Side-chain changes in a minibinder against a yeast ADF-H domain

The starting design was an 88-residue, largely helical minibinder set against an ADF-H domain-containing protein from Saccharomycetales. All structures and binding outcomes described here were computed, not measured in a laboratory.

Target sequence: MEALIYHIDTSSYEIKAETDVITSLEDLVDEVPDSSPRFILLSYPITLQDGRKSSPLVLVYFRPQTSTQEGKMLYAGAVELFRNKAGVSKVLDIDEEEELLDIPDLLQH

Starting binder sequence: GERERFRRALSGFSAEEIERFKGLFPLGPNYNETGVVLMALIVVALTDDQIRRWARDMWEEAGEPEKAAEKGELLVAYKRMIQEKLAQ

The binder's third and fourth helices lay across a helical stretch of the target, from Gln69 to Leu81. In the middle, binder Ile42 and Trp54 met over target Gly77, and Trp54 and Met58 rested against target Met73. To one side, binder Tyr31, Asn32 and Leu38 gathered around Tyr13, on a strand of the target. This design was the first reference, meaning the best design so far, from which each variant was made and against which it was judged.

The first change, Ile42→Phe, replaced the third-helix residue that covered target Gly77 and Ala78. It was predicted to weaken binding greatly. The variant could not be placed reliably on the target. Glycine and alanine let a partner come very close to their helix, so I suspect there was no room for a rigid ring.

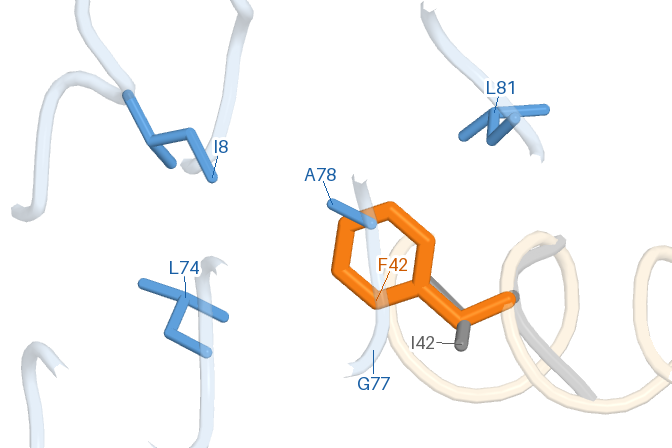
Ile42→Phe overlaid on the reference pose near target Gly77, Ala78 and Leu81, with the old side chain gray, the new one orange and target residues blue. Dashes in these pictures mark polar contacts in a single prediction; the text goes by what most predictions agree on, which may be fewer bonds.

Next came Glu61→Ala, at a fourth-helix position that leaned on target Gln69. The prediction was reduced binding. No dependable pose emerged, but alanine gives up both reach and negative charge, and either could have mattered near target Gln69 and Lys72.

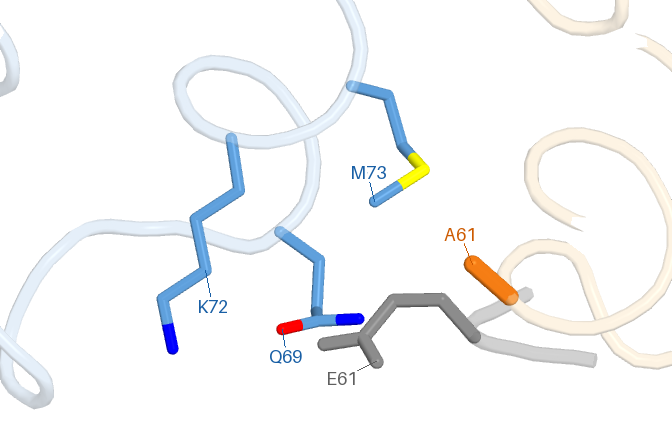
Glu61→Ala with target Gln69, Lys72 and Met73.

The binder was then altered by Leu27→Asn, in a loop where the leucine lay against target Glu70. Its predicted grip was loosened considerably. The docking became uncertain, so I can only suggest that a small polar amide supported this loop less well than a nonpolar side chain.

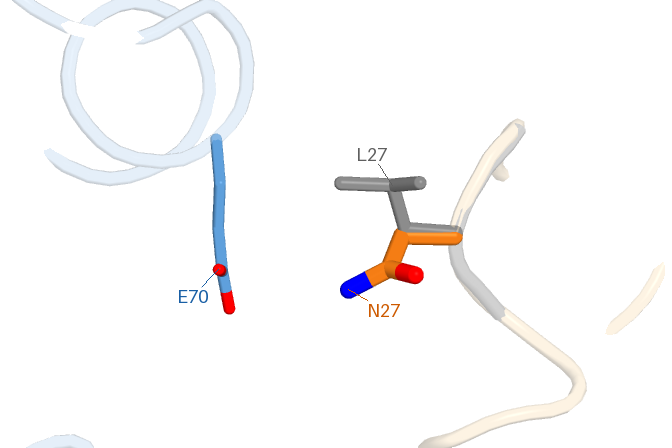
Leu27→Asn overlaid on the reference pose beside target Glu70.

Leu41→Phe enlarged a third-helix side chain that touched target Leu81. By prediction, it left the binder holding the target far less tightly. There was no convincing complex to inspect. Since both residues are hydrophobic, the ring's bulk or shape was the likelier problem.

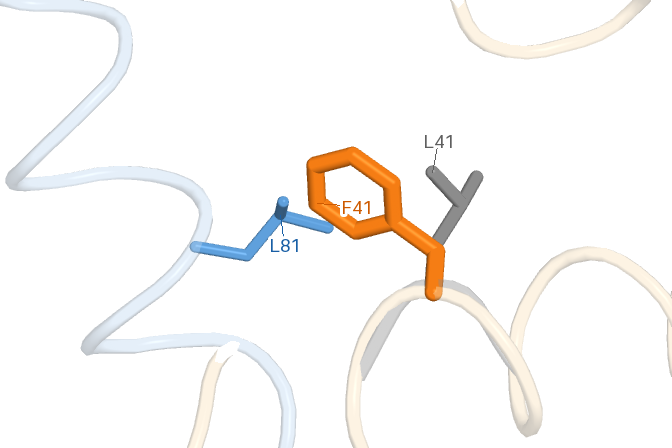
Leu41→Phe overlaid on the reference pose beside target Leu81.

Trp54→Tyr exchanged aromatic residues on the fourth helix, where the tryptophan covered target Met73 and Gly77 and hydrogen-bonded to the Met73 backbone. Relative to the reference, this made a much poorer predicted binder. Its position on the target was unresolved. Tyrosine can donate a hydrogen bond too, but from the tip of a smaller ring, and it probably could not match the indole's bond and packing at once.

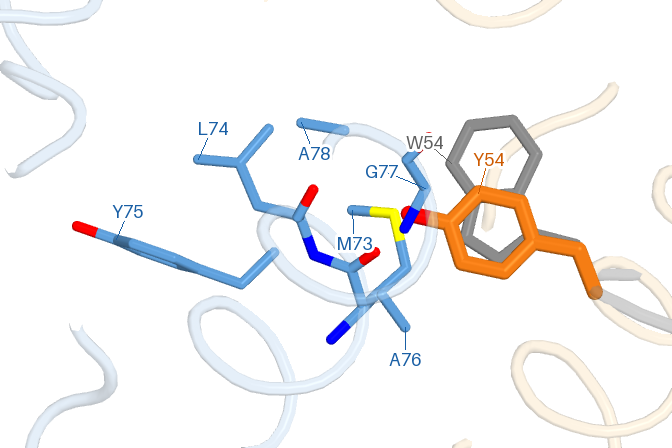
Trp54→Tyr overlaid on the reference pose along target Met73 to Ala78.

Tyr31→Leu changed a binder loop residue that rested on target Tyr13. With it in place, the binder was predicted to bind more tightly, and this variant became the reference. Leucine kept the Tyr13 contact, while new ones appeared elsewhere: binder Phe25 with target Met73, Trp54 with target Ala76, and Glu61 with target Lys72. The smaller side chain may have let the whole binder settle more snugly.

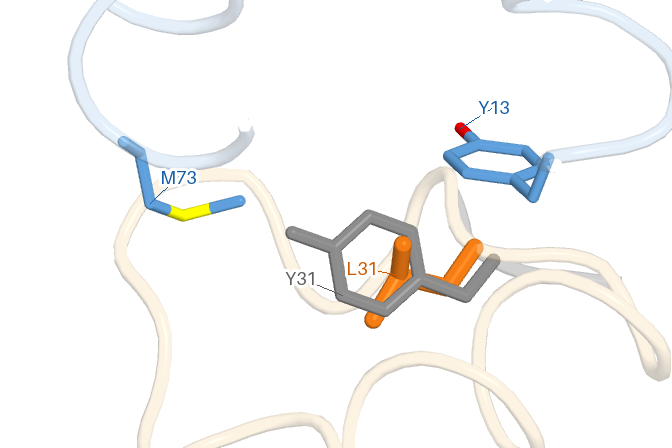
Tyr31→Leu with target Tyr13 and Met73.

Glu61→Asp shortened the binder's acidic side chain, which now lay against target Gln69 and Lys72 and formed a salt bridge with the lysine. The change was predicted to strengthen binding greatly, and it was carried forward. Aspartate retained the salt bridge while giving up the packing. A shorter, less flexible side chain may pay less to hold that charge pair, though the contacts alone did not explain so large a gain.

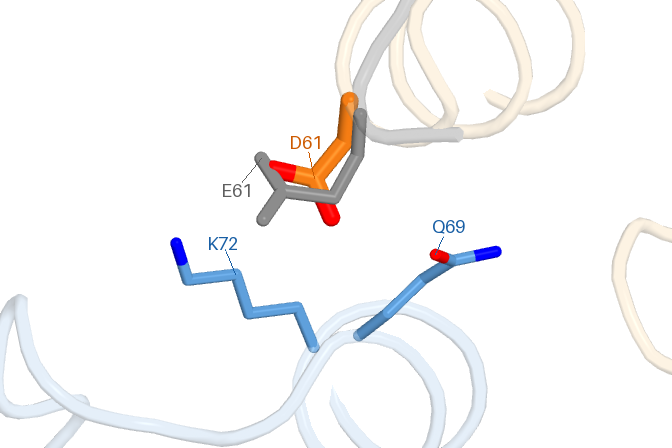
Glu61→Asp with target Gln69 and Lys72.

Phe25→Trp/Trp54→Ile/Met58→Trp reworked the binder around target Met73. Phe25 and Met58 had touched that methionine, while Trp54 bonded to its backbone and covered target Ala76 and Gly77. The prediction was sharply reduced binding. No trustworthy pose was obtained. Isoleucine cannot supply the indole's hydrogen bond, and the new tryptophans may have crowded the site, but the effects could not be separated.

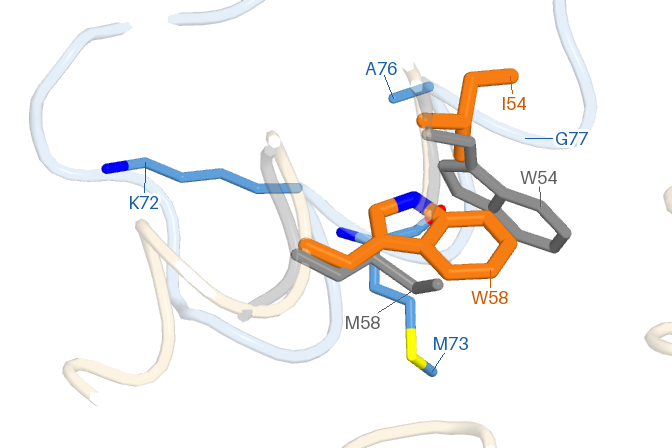
The Trp54→Ile/Met58→Trp changes overlaid on the reference pose near target Lys72, Met73, Ala76 and Gly77.

The binder's third helix was next altered by Leu38→Trp, where leucine had sat against target Tyr13. The modelled grip was loosened. The tryptophan itself reached widely, touching target Ile8, Tyr13, Leu74 and Ala78 and bonding to the Tyr13 backbone, and some contacts formed elsewhere. However, binder Leu31 left target Tyr13, Asn32 lost its bond to the target Ser11 backbone, and Arg3 came off target Glu14. The large ring apparently made its contacts at its neighbours' expense.

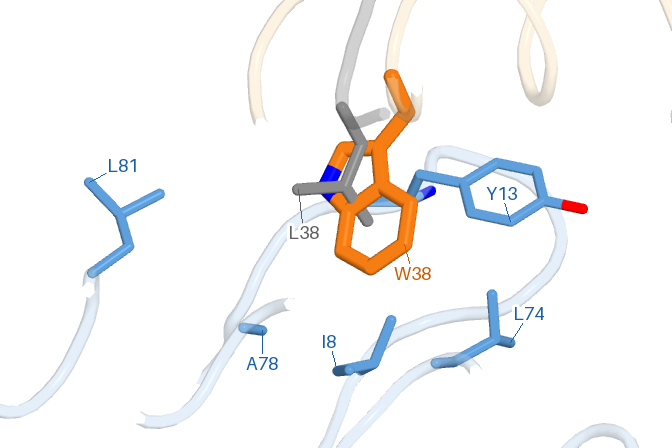
Leu38→Trp with target Ile8, Tyr13, Leu74, Ala78 and Leu81.

Thr34→Asn replaced a third-helix residue that hydrogen-bonded to the backbone of target Ser12. In the computation it left the binder holding on more tightly, and this became the new reference. Asparagine gave up that bond and instead lay against target Ser12 and Tyr13. I infer that the threonine's bond mattered less than a comfortable fit beside this target loop.

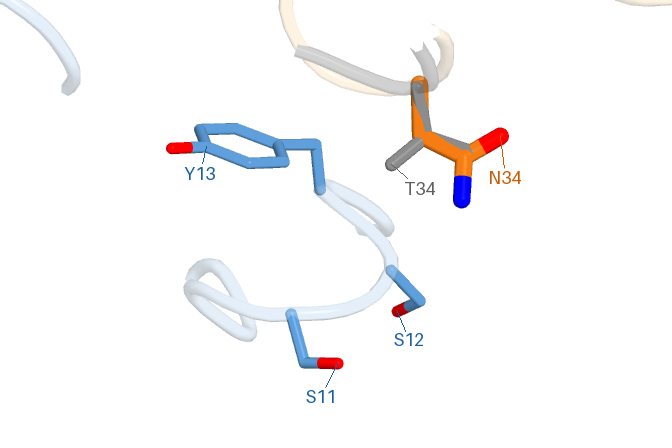
Thr34→Asn with target Ser11, Ser12 and Tyr13.

Leu41→Gln put a polar side chain where the binder's leucine now only grazed target Leu81. Relative to the reference, it gave a roughly equivalent predicted binder, and leucine was retained. Glutamine made the same glancing contact. Taken with the phenylalanine result, this suggested a position more sensitive to bulk and rigidity than to polarity.

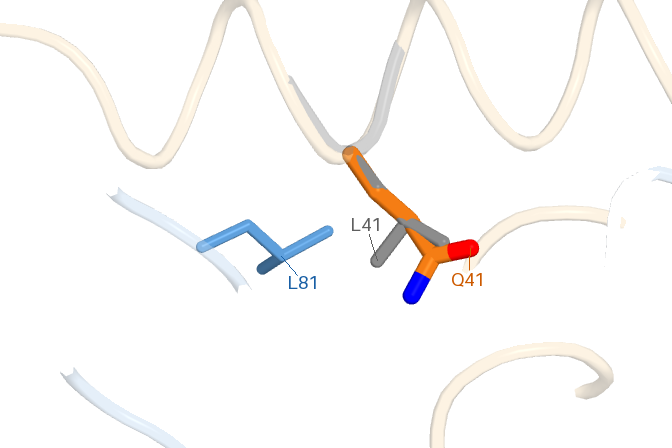
Leu41→Gln with target Leu81.

Asp61→Ala removed the binder's carboxylate, which in the current reference model made only light contact with target Gln69 and Lys72. Once it was gone, the binder was expected to bind much more loosely. Alanine just brushed Gln69 and no longer reached Lys72. Alanine had now fared worse than both acids here, which pointed to charge attraction mattering even when direct contact looked slight.

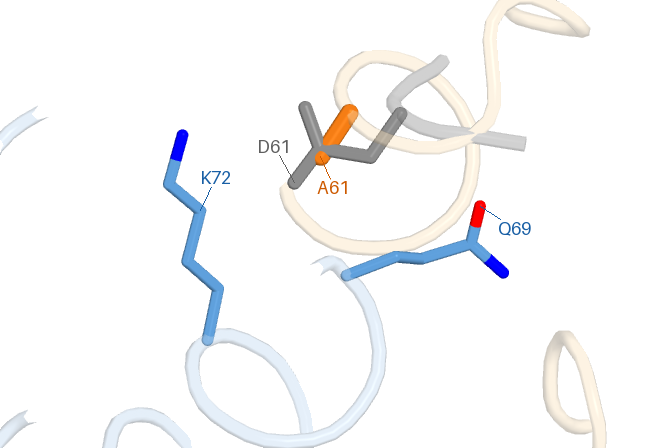
Asp61→Ala with target Gln69 and Lys72.

Gly35→Ser added a side chain to the third helix at a point that skimmed target Tyr13. It was predicted to weaken binding severely. The variant had no well-defined placement. Even serine may have been too large for the gap, in which case the glycine's value lay in the space it left.

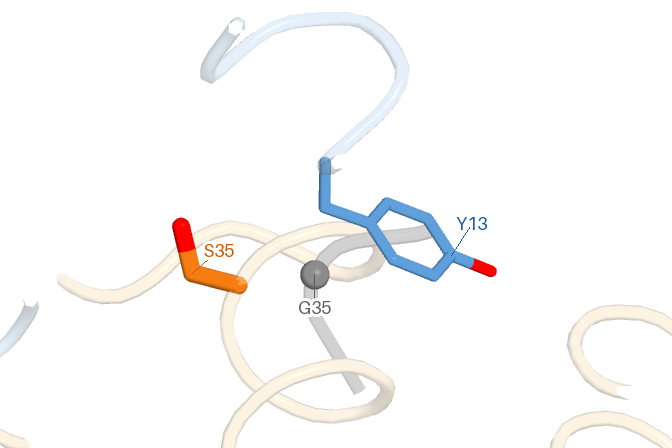
Gly35→Ser with target Tyr13.

Leu27→Pro changed the binder loop where leucine now contacted target Gln69 and Glu70. The prediction was essentially unchanged binding, so the reference stood. Proline kept only a faint contact with Gln69, but binder Pro29 met target Glu70 and the backbone of binder Asn30 bonded to target Tyr13. The loop seemed able to compensate around proline, as it presumably had not around asparagine.

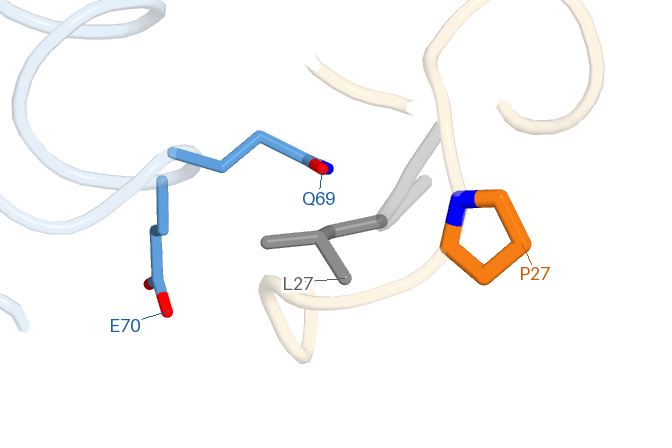
Leu27→Pro with target Gln69 and Glu70.

The same loop was altered by Pro26→Gln, at a residue just within reach of target Gln69 and Met73. The predicted grip stayed about as it was, and the change was not kept. Glutamine hydrogen-bonded to Gln69, binder Leu27 and Trp54 gained contact with target Met73, and binder Asn34 bonded to the target Ser11 backbone. Perhaps these gains were offset by a more flexible loop and the cost of taking polar groups out of water.

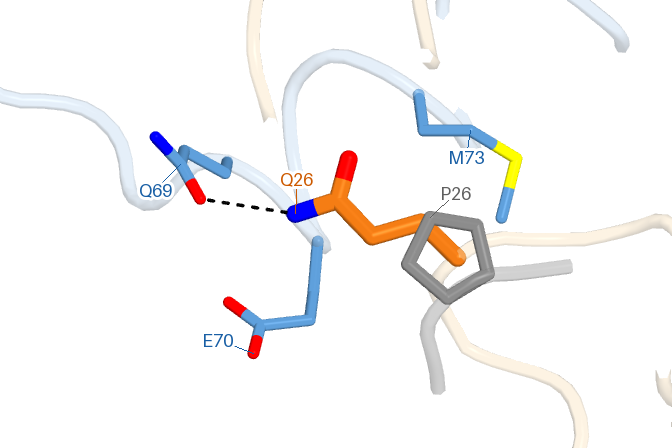
Pro26→Gln with target Gln69, Glu70 and Met73.

Leu31→Ala trimmed the binder's loop leucine that lay on target Tyr13. By prediction, it left the binder holding far less tightly. Alanine had no persistent contact with the target, and neighbouring Asn32 lost both its packing on Tyr13 and its bond to the target Ser11 backbone. Leucine had outdone both tyrosine and alanine, suggesting that a medium-sized hydrophobic residue seated this loop best.

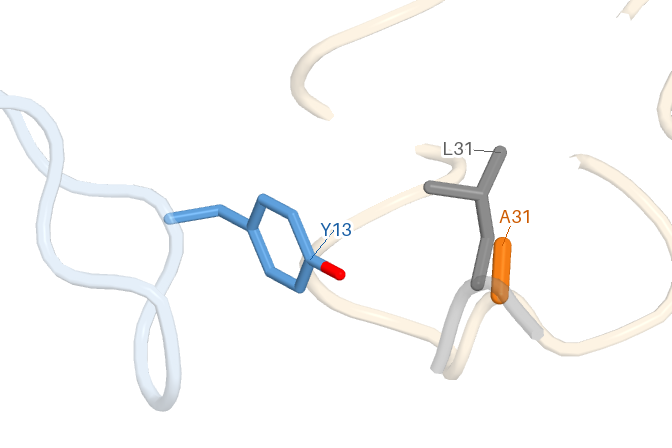
Leu31→Ala with target Tyr13.

Asn34→Gly/Leu46→Met/Ala62→Val changed three separate parts of the binder. Asn34 had rested on target Ser12 and Tyr13 and Leu46 on target Glu80, while Ala62 scarcely reached target Gln69. Relative to the reference, the combination made a better predicted binder, and all three changes were carried forward. Gly34 kept only light contact, Met46 lay on target Gly77, and Val62 packed against Gln69. Binder Gln50 also met and hydrogen-bonded to target Glu80, and binder Leu41 closed on target Leu81. Better packing along the target's helical face was a plausible cause, but no single change could be credited.

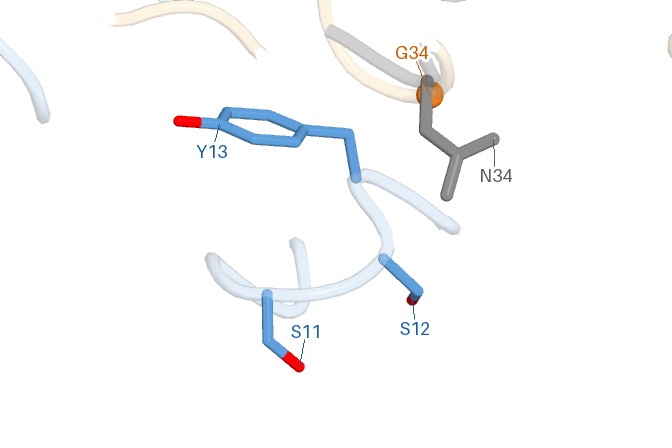
The Asn34→Gly change with target Ser11, Ser12 and Tyr13.

Met46→His replaced the binder loop residue lying over target Gly77. With histidine there, the binder was predicted to bind much more loosely. The ring sat against target Glu80 instead, and binder Gln50 lost its hydrogen bond to that glutamate. Binder Phe25 and Leu41 also lost their packing on target Met73 and Leu81, respectively. A rigid, polar ring probably fitted this spot less well than leucine or methionine and disturbed the surrounding interface.

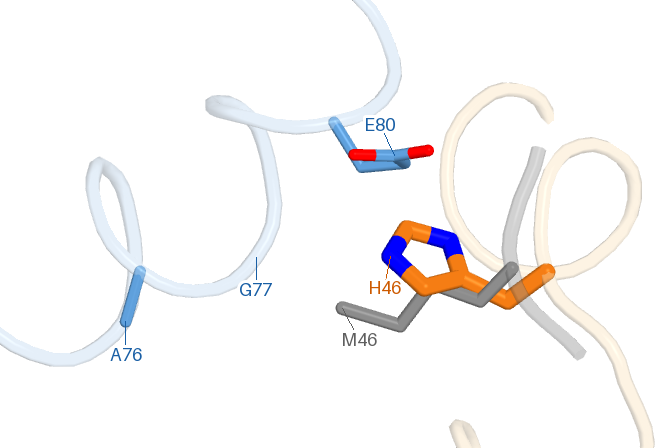
Met46→His with target Ala76, Gly77 and Glu80.

The best design overall differed from the start by Tyr31→Leu/Thr34→Gly/Leu46→Met/Glu61→Asp/Ala62→Val. It was predicted to bind far better than the starting design, and its interface was modelled with confidence.

Final binder sequence: GERERFRRALSGFSAEEIERFKGLFPLGPNLNEGGVVLMALIVVAMTDDQIRRWARDMWEDVGEPEKAAEKGELLVAYKRMIQEKLAQ

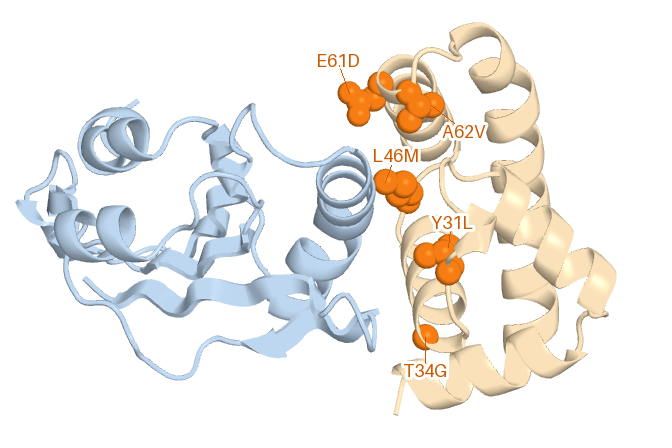
The final complex, with the target pale blue, the binder pale orange and side chains that differ from the start shown as orange spheres.

Along this target's helical face, the predictions favored close, hydrophobic packing. Binder Ile42 covered target Gly77 and Ala78, and Trp54 combined a broad ring with a hydrogen bond to the backbone of target Met73, whose other partners were binder Phe25 and Met58. At the edge, they favored an acid at binder position 61 facing target Lys72, with aspartate well ahead of glutamate. Around target Tyr13, they favored leucine at binder positions 31 and 38 and glycine at 35, with Arg3 and Asn32 bonding to the nearby target backbone. Binder Gly34, Met46 and Val62 were favored as a set.

The binder tolerated glutamine at 26 or 41 and proline at 27 without predicted gain. The changes to avoid, by these predictions, were aromatic rings at 38, 41, 42 or 46, tyrosine in place of Trp54, asparagine at 27, serine at 35, and alanine at 31 or 61. Side chains that fitted the available space and preserved their neighbours' contacts generally fared better than those that simply touched more of the target.